User: The site on this target, a putative MobA-like protein from Beggiatoa, mixes greasy leucines and isoleucines with charged and polar side chains. How does a small binder cover the former while satisfying the latter?

The target sequence is: MHITGILLAAGQSQRFGSPKLRHILPQQQLPLILASAQILQPWVKQLLVVVRPDDIELQRLLTIAGYTYVICEASTLGMGHSLACGVQASATADAWLVALADMPFIQAQTIQRLVTHLENGVALVAPYYRGKRGHPVGFAHQFYTPLSQLTGDSGARAIIEAHITTLLPLHGDDKGILQDIDTIDDLPPA

The starting binder sequence is: MYEIDKKKKILTVTAKGKTITGSFKKPEVLGDALLAAFDFLEERGEDSIKIMQKIYKEIMEILKNQ

This is the structural model for those sequences.
């Protein structure tokens, strides 16, 4: 089974005050983007990082670290457009695992569980922590058309909610599925 | 050609008789050091992608062993 990881990295860093995805996480000793990619890479057949056309330095870091990226011209229009770009660039995938680049704390075990369920034919799977749905979210190929047509800022939320009775919730204790980095104060201490 | 001082955590890159150094002692500046070395090599017509990928792997290995 060909599972493609899509790592959404085309967002703006305005509230962070500097290029967030290039900021070094003290414990991982890696730029935020590379820490997030590292968690996913071992579990997927392909990892595509979706980037803005103007983020040349991020593109160079991804090249240096050996990650493949997709330049999404429409990414400034919202996260839905970025996700659609990634899905369109991987149209032959049997499933997608959709992740956010500002969430570097997700446990490898969580990724492994998501991938295992996709490989077993689950159509829609997401991790849960204390009753809250987090990231990444797994989609079988039957979602290609609605994912590839996404627009707006919400990403795949409407698709997930329209298919909530199909969603397999993976309950666990990984709070990293809810932990994003939005401001410099969100960084863990060294 | 490059040299990595593991103790001082300094990257030194030499191309066409010129040299640049960058520190990776503090994690906060690693990205900037890598990008500066990349630009240095690219401006001098070197195989910047290949060289920088080697440098990156070596630095990550050094950082893992701390």
């Amino acid at each position: 089974m060909h599972i493609t990881g899509i790592l959404l990295a085309a967002g703006q860093s305005q509230r962070f005050g500097s290029p967030k995805l290039r900021h070094i996480l003290p414990q991982q000793q890696l730029p935020l983007i590379l820490a997030s990619a590292q968690i996913l890479q071992p579990w997927v057949k392909q990892l595509l990082v979706v980037v803005r056309p103007d983020d040349i330095e991020l593109q160079r870091l991804l090249t240096i670290a050996g990650y493949t990226y997709v330049i999404c011209e429409a990414s400034t229009l919202g996260m839905g457009h970025s996700l659609a770009c990634g899905v369109q660039a991987s149209a032959t995938a049997d499933a997608w695992l959709v992740a956010l680049a500002d969430m570097p704390f997700i446990q490898a075990q969580t990724i492994q569980r998501l991938v295992t369920h996709l490989e077993n034919g689950v159509a829609l799977v997401a991790p849960y922590y204390r009753g809250k749905r987090g990231h990444p979210v797994g989609f079988a190929h039957q979602f290609y058309t609605p994912l590839s047509q996404l627009t707006g800022d919400s990403g795949a939320r409407a698709i997930i909610e329209a298919h909530i009775t199909t969603l397999l919730p993976l309950h666990g204790d990984d709070k990293g599925i809810l932990q994003d980095i939005d401001t410099i104060d969100d960084l863990p201490p060294a | 050609m490059y040299e990595i001082d593991k103790k001082k955590k300094i990257l030194t890159v030499t191309a066409k008789g010129k040299t640049i150094t960058g520190s990776f002692k503090k994690p906060e500046v690693l990205g900037d050091a890598l990008l500066a070395a990349f630009d240095f090599l690219e401006e001098r017509g070197e195989d910047s992608i290949k060289i920088m990928q080697k440098i990156y792997k070596e630095i990550m290995e050094i950082l893992k062993n701390q």

Reply: It begins with two helices against the site. The first spans target Ile24, Arg22, Leu61 and Arg60, while the second runs from target Thr63 and Ile64 to Gln29. All structures and binding effects here are computed estimates that experiments would have to confirm.

User: What's the verdict on P27N, F38L and M52L together? Binder Pro27 touches target Ile24 and Gln29, Phe38 lies against target Arg60 and Ile64, and Met52 also meets Ile64.

Reply: Unfavourable, with weaker predicted binding and no reliable docked structure. Two side chains covering target Ile64 change shape, which may loosen the fit, but the three effects can't be separated.

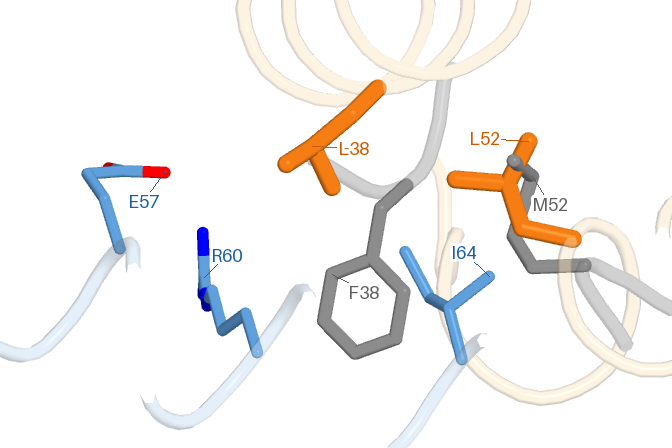
F38L and M52L near target Glu57, Arg60 and Ile64, with old side chains gray, new ones orange and target residues blue. Each close-up shows one of several predicted models, with close polar atoms joined by dashes; only those that persist from model to model count as bonds in the text.

User: Is L63S expected to enhance or reduce affinity? Binder Leu63 rests on target Gln29.

Reply: Neither. Serine makes no lasting target contact, while binder Leu34 picks up target Leu61. The leucine's contact with Gln29 apparently contributes little.

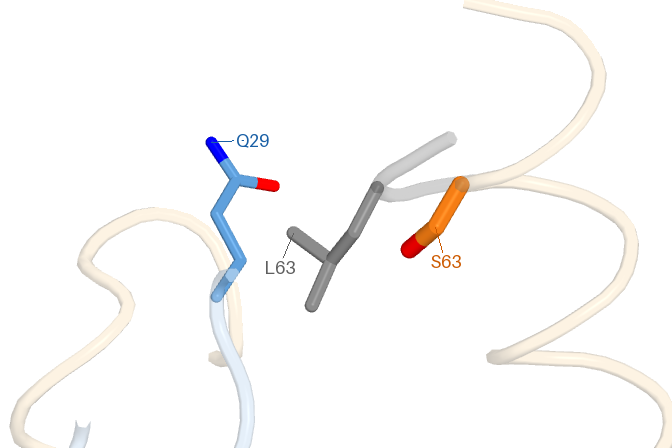
L63S beside target Gln29.

User: Would P27E with Y56N hurt how this binder sticks? Besides Pro27's contacts, this involves binder Tyr56, which lies against target Leu34, Ile64 and Ala65.

Reply: Yes, it's predicted to hurt badly, leaving no credible binding pose. Small, polar asparagine probably can't cover that nonpolar patch, though the glutamate may also cost something.

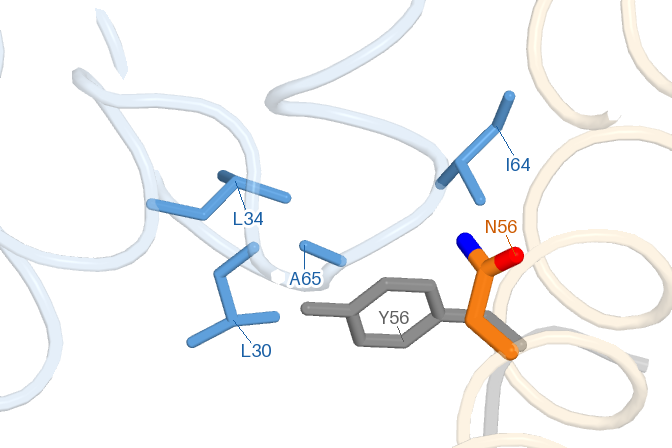
Y56N laid onto the parent's pose, near target Leu30, Leu34, Ile64 and Ala65.

User: Would K9M, E28Q and L63K disrupt binding? Binder Lys9 has no stable target contact, Glu28 grazes target Ile24, and Leu63 meets target Gln29.

Reply: No, predicted binding looks undisturbed. Met9 makes no lasting contact and the binder's Gln28 still grazes Ile24. Lys63 lies against Gln29 and hydrogen-bonds to it, without a clear net benefit, so the parent sequence stays.

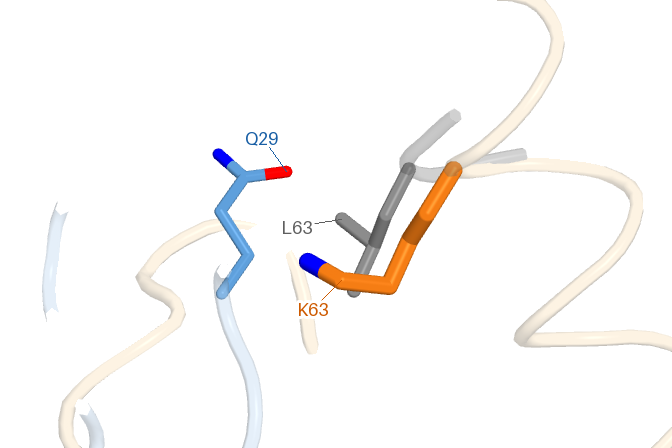
L63K beside target Gln29.

User: How about E28P, F38S and Y56F? Binder Glu28 brushes target Ile24, and the two rings share target Ile64.

Reply: Unfavourable: modelled binding weakens and the pose becomes uncertain. Proline can strain a helix, serine removes a ring, and phenylalanine lacks tyrosine's hydroxyl. Any of these could be responsible.

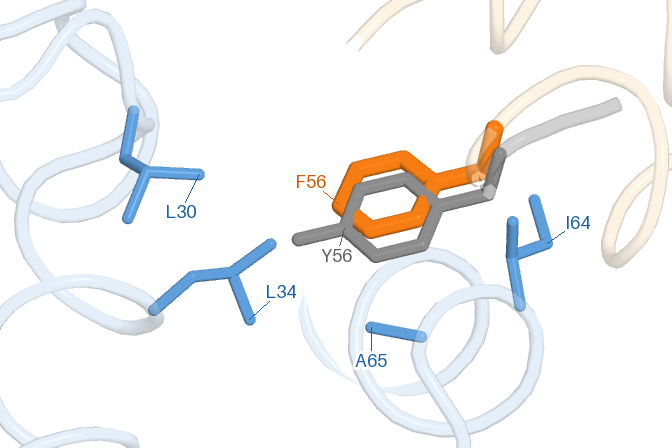
Y56F near target Leu30, Leu34, Ile64 and Ala65.

User: Is E28Q alone, at that light contact with target Ile24, expected to be enhancing or reducing?

Reply: Expected to be neither. Glutamine skims Ile24 just as glutamate does, and binder Leu34 gains contact with target Leu61. The charge seems unimportant here, and the parent sequence is unchanged.

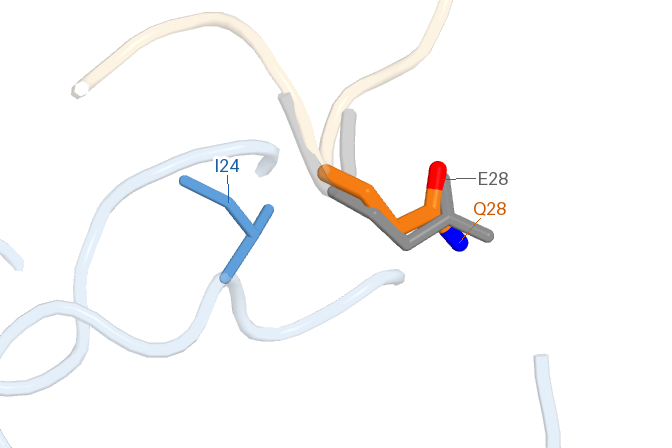
E28Q beside target Ile24.

User: Would L35S hurt? Binder Leu35 sits among target Arg22, Glu57, Arg60 and Leu61.

Reply: Yes, it's predicted to hurt, and the mutant has no dependable pose. Leucine can cover Leu61 and the carbon stems of the charged side chains, whereas serine is probably too short and polar.

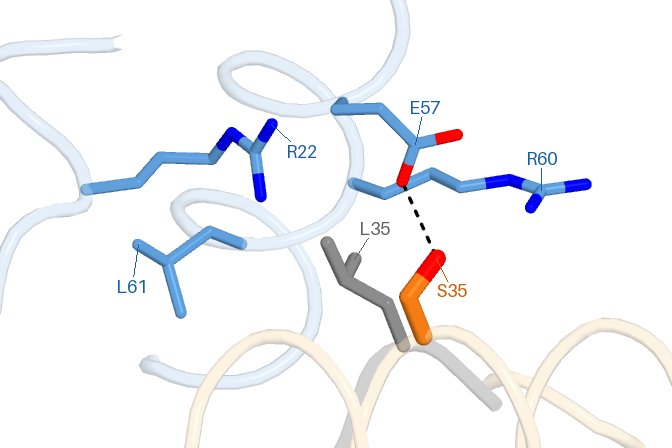
L35S among target Arg22, Glu57, Arg60 and Leu61.

User: Would A33L, F38Y and I49A disrupt binding? Binder Ala33 makes no regular target contact, Phe38 covers target Arg60 and Ile64, and Ile49 touches target Thr63.

Reply: No, they enhance predicted binding, and this mutant becomes the parent sequence. Tyr38 keeps the ring's contacts, Ala49 only grazes Thr63, and Leu33 doesn't engage the target. Binder Leu34 gains target Leu61 while Pro27 loses target Ile24. These contacts don't explain the improvement or single out one substitution.

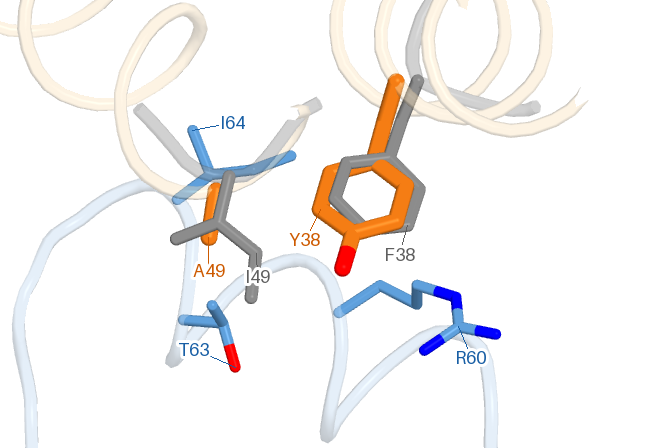
F38Y and I49A near target Arg60, Thr63 and Ile64.

User: What's the verdict on K25R with Y56A? Binder Lys25 is in a loop without lasting target contact, and Tyr56 now touches target Leu30 as well as Leu34, Ile64 and Ala65.

Reply: Strongly unfavourable, with much weaker predicted binding and no trustworthy pose. The loop substitution is conservative, so losing the tyrosine's broad nonpolar surface is the likelier cause.

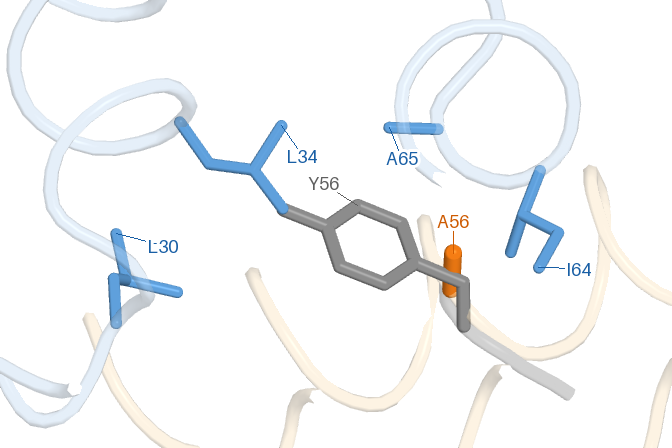
Y56A near target Leu30, Leu34, Ile64 and Ala65.

User: Are P27L and L63F together expected to raise or lower affinity? Both binder residues currently rest on target Gln29.

Reply: Expected to lower it. Leu27 keeps that contact, but Phe63 hardly reaches Gln29. Binder Leu35 gains target Arg60, while binder Leu34 and Met60 lose target Leu61 and Leu30, respectively. Extra greasy bulk beside a polar glutamine may shift the helices out of their fit.

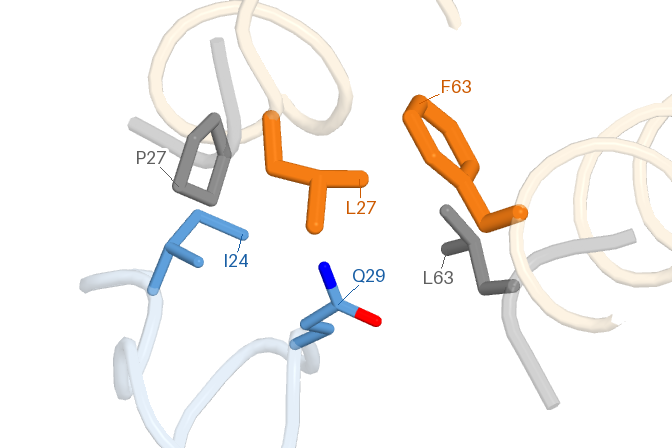
P27L and L63F near target Ile24 and Gln29.

User: Would Q53T hurt? Binder Gln53 hydrogen-bonds to the backbone of target Thr63 and lies against target Ile64.

Reply: Yes, binding is predicted to weaken, with no convincing pose. Threonine is probably too short to reach that backbone, and its branched side chain suits a helix less well.

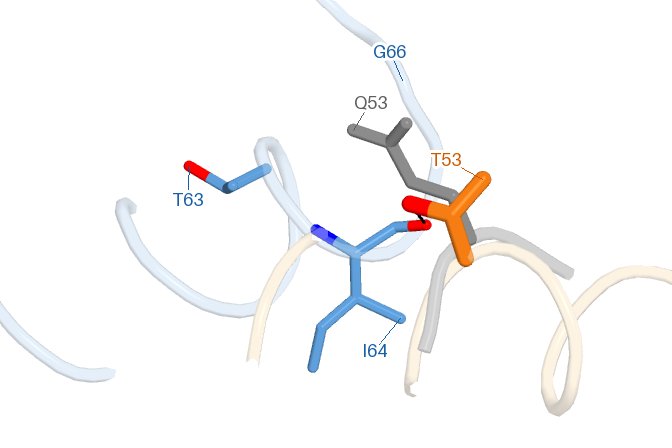
Q53T near target Thr63, Ile64 and Gly66.

User: Would Q53A, Y56H and Q66V disrupt binding? Binder Gln53 holds the target's Thr63 backbone, Tyr56 covers the patch around target Ile64, and the terminal Gln66 has no consistent contact.

Reply: Yes, predicted binding is severely disrupted and no pose is well supported. Alanine can't make the side-chain hydrogen bond, and histidine is smaller and more polar than tyrosine. Both plausibly contribute.

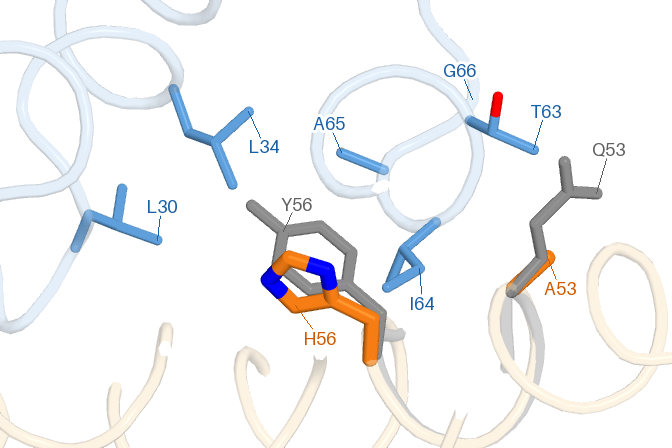
Y56H and Q53A laid onto the parent's pose, near target Leu30, Leu34, Thr63, Ile64, Ala65 and Gly66.

User: What's the verdict on E28Q with L63R? Binder Glu28 skims target Ile24, and Leu63 leans on target Gln29.

Reply: Favourable: predicted binding improves, making this the parent sequence. The binder's Gln28 still just brushes Ile24. Arg63 lies along target Gln29, hydrogen-bonding to its side chain and to the backbones of target Gln28 and Gln29. Since E28Q alone is neutral in the earlier parent, arginine is the likely source. Its forked tip can reach several acceptors, perhaps explaining why lysine brings no similar gain.

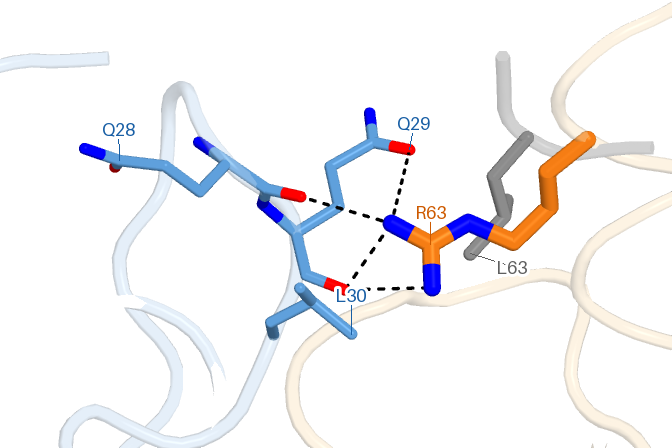
L63R near target Gln28, Gln29 and Leu30.

User: Are L34A, L35H and Y38A expected to be enhancing or reducing? In this parent, binder Leu34 touches target Ile64, Leu35 meets target Glu57 and Leu61, and Tyr38 covers target Arg60 and Ile64.

Reply: Expected to be sharply reducing, with no reliable pose. Much of the first helix's nonpolar face disappears at once. That probably explains the loss, though each residue's share is unknown.

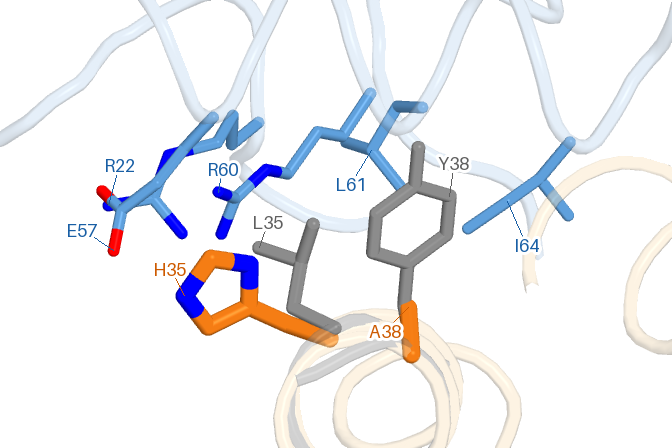
L35H and Y38A laid onto the parent's pose, near target Arg22, Glu57, Arg60, Leu61 and Ile64.

User: Would A15V, Y38F and R63L hurt? Binder Ala15 is in a strand with no firm target contact, Tyr38 lies on target Arg60 and Ile64, and Arg63 bonds to target Gln28 and Gln29.

Reply: Yes, they're predicted to hurt a great deal. Phe38 keeps the ring's contacts, Val15 doesn't engage the target, and binder Leu35 gains Arg60. Leu63 makes only glancing contact with Gln29. The lost hydrogen bonds are the most visible cause, but the missing hydroxyl or an effect of valine on the fold could add to it.

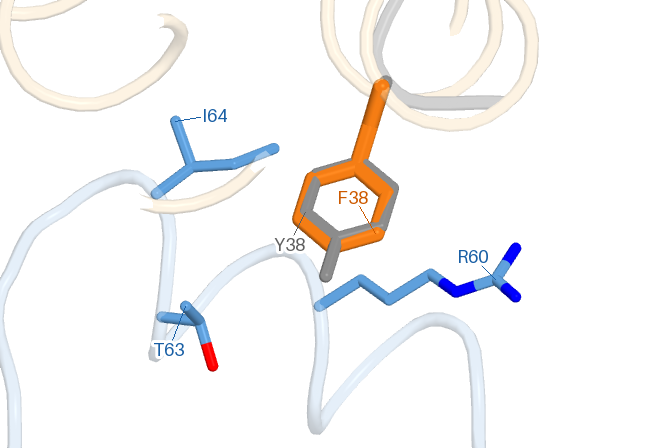
Y38F near target Arg60, Thr63 and Ile64.

User: Would G31F disrupt binding? Binder Gly31, in the first helix, only grazes target Ile24, Pro31 and Leu61.

Reply: No, it greatly enhances predicted binding and is carried into the parent sequence. The ring nestles against target Ile24, Leu30, Pro31, Leu34 and Leu61, apparently filling a hydrophobic hollow that glycine leaves empty. Binder Pro27 and Gln28 settle onto Ile24, and Leu35 trades target Glu57 for Arg60. Binder Met60 loses target Leu30, and Arg63 no longer lies snugly along target Gln29.

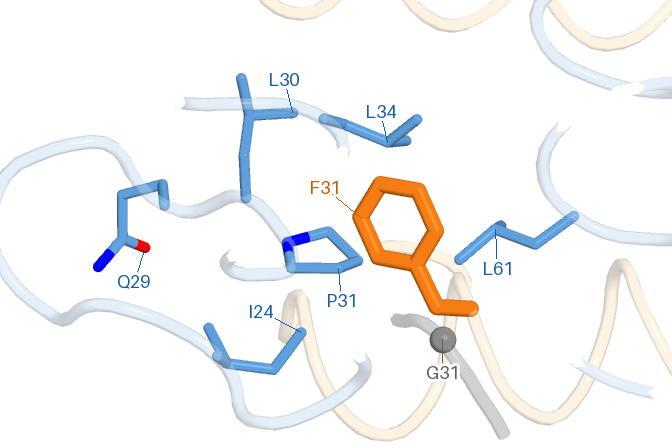
G31F among target Ile24, Gln29, Leu30, Pro31, Leu34 and Leu61.

User: What's the verdict on F31A with Q53N? Binder Phe31 occupies that hollow, and Gln53 bonds to the target's Thr63 backbone while touching Ile64.

Reply: Unfavourable, with weaker modelled binding. Ala31 merely brushes target Arg22, Ile24, Pro31 and Leu61, and Asn53 bonds to the Ile64 backbone instead. Binder Asp32 gains a salt bridge to Arg22, Leu35 gains Arg22 and Glu57, and Pro27 loses Ile24. The emptied hollow probably outweighs the new contacts, though the shorter asparagine may matter too.

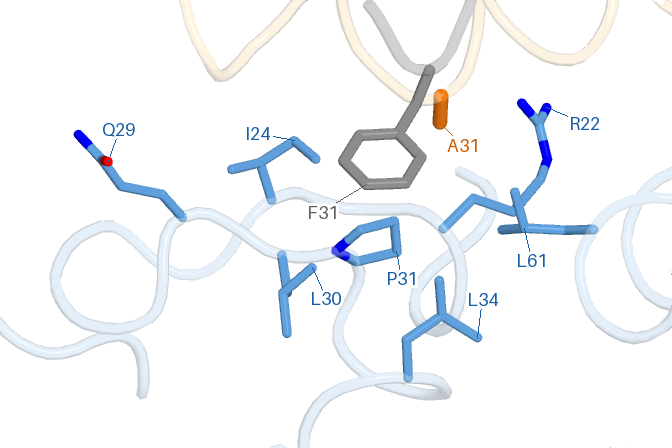
F31A near target Arg22, Ile24, Gln29, Leu30, Pro31, Leu34 and Leu61.

User: Is D39E expected to be enhancing or reducing? Binder Asp39 forms a salt bridge with target Arg60.

Reply: Expected to be neither, so Asp39 stays. Glu39 scarcely touches Arg60, but binder Glu42 takes up the salt bridge, which may compensate.

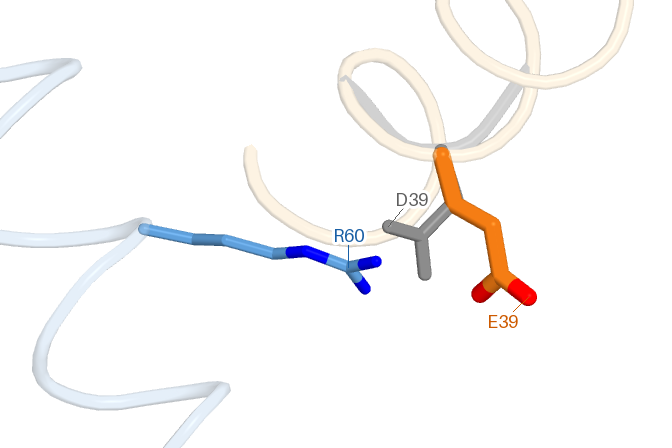
D39E beside target Arg60.

User: Which design comes out best overall?

Reply: The one carrying E28Q, G31F, A33L, F38Y, I49A and L63R. It is predicted to bind far better than the starting binder, with a confidently modelled interface.

Its sequence is: MYEIDKKKKILTVTAKGKTITGSFKKPQVLFDLLLAAYDFLEERGEDSAKIMQKIYKEIMEIRKNQ

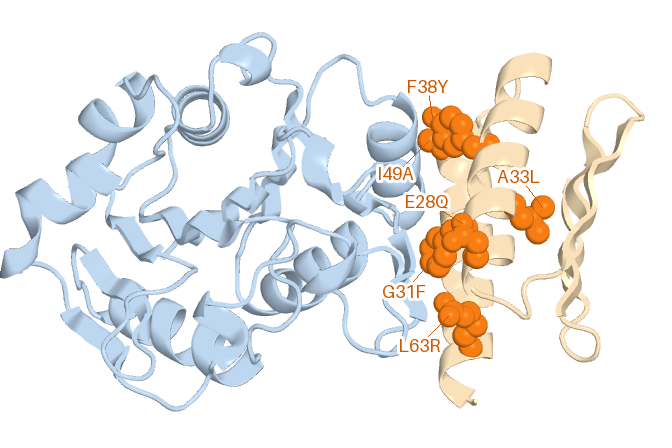
The final complex, with the target pale blue, the binder pale orange and side chains that differ from the start as orange spheres.

User: So what does this target want from a binder?

Reply: The predictions favour a nonpolar centre with hydrogen bonds at its edges. The clearest preference is phenylalanine at binder position 31, filling the hollow lined by target Ile24, Leu30, Pro31, Leu34 and Leu61. Binder Leu35 covers target Leu61 and Arg60, while binder Leu34, Tyr38, Met52 and Tyr56 surround target Ile64. Every mutant replacing Tyr56 fares worse, though each carries other substitutions too.

At the edges, they favour glutamine at binder position 53 and arginine at 63, long donors that reach the backbones of target Thr63 and Gln29. An acid near target Arg60 fits, with some freedom in its placement, and binder position 28 accepts glutamate or glutamine.

They argue against small or polar replacements at binder positions 31, 35, 38 and 56, a shorter side chain at 53, and added greasy bulk around target Gln29.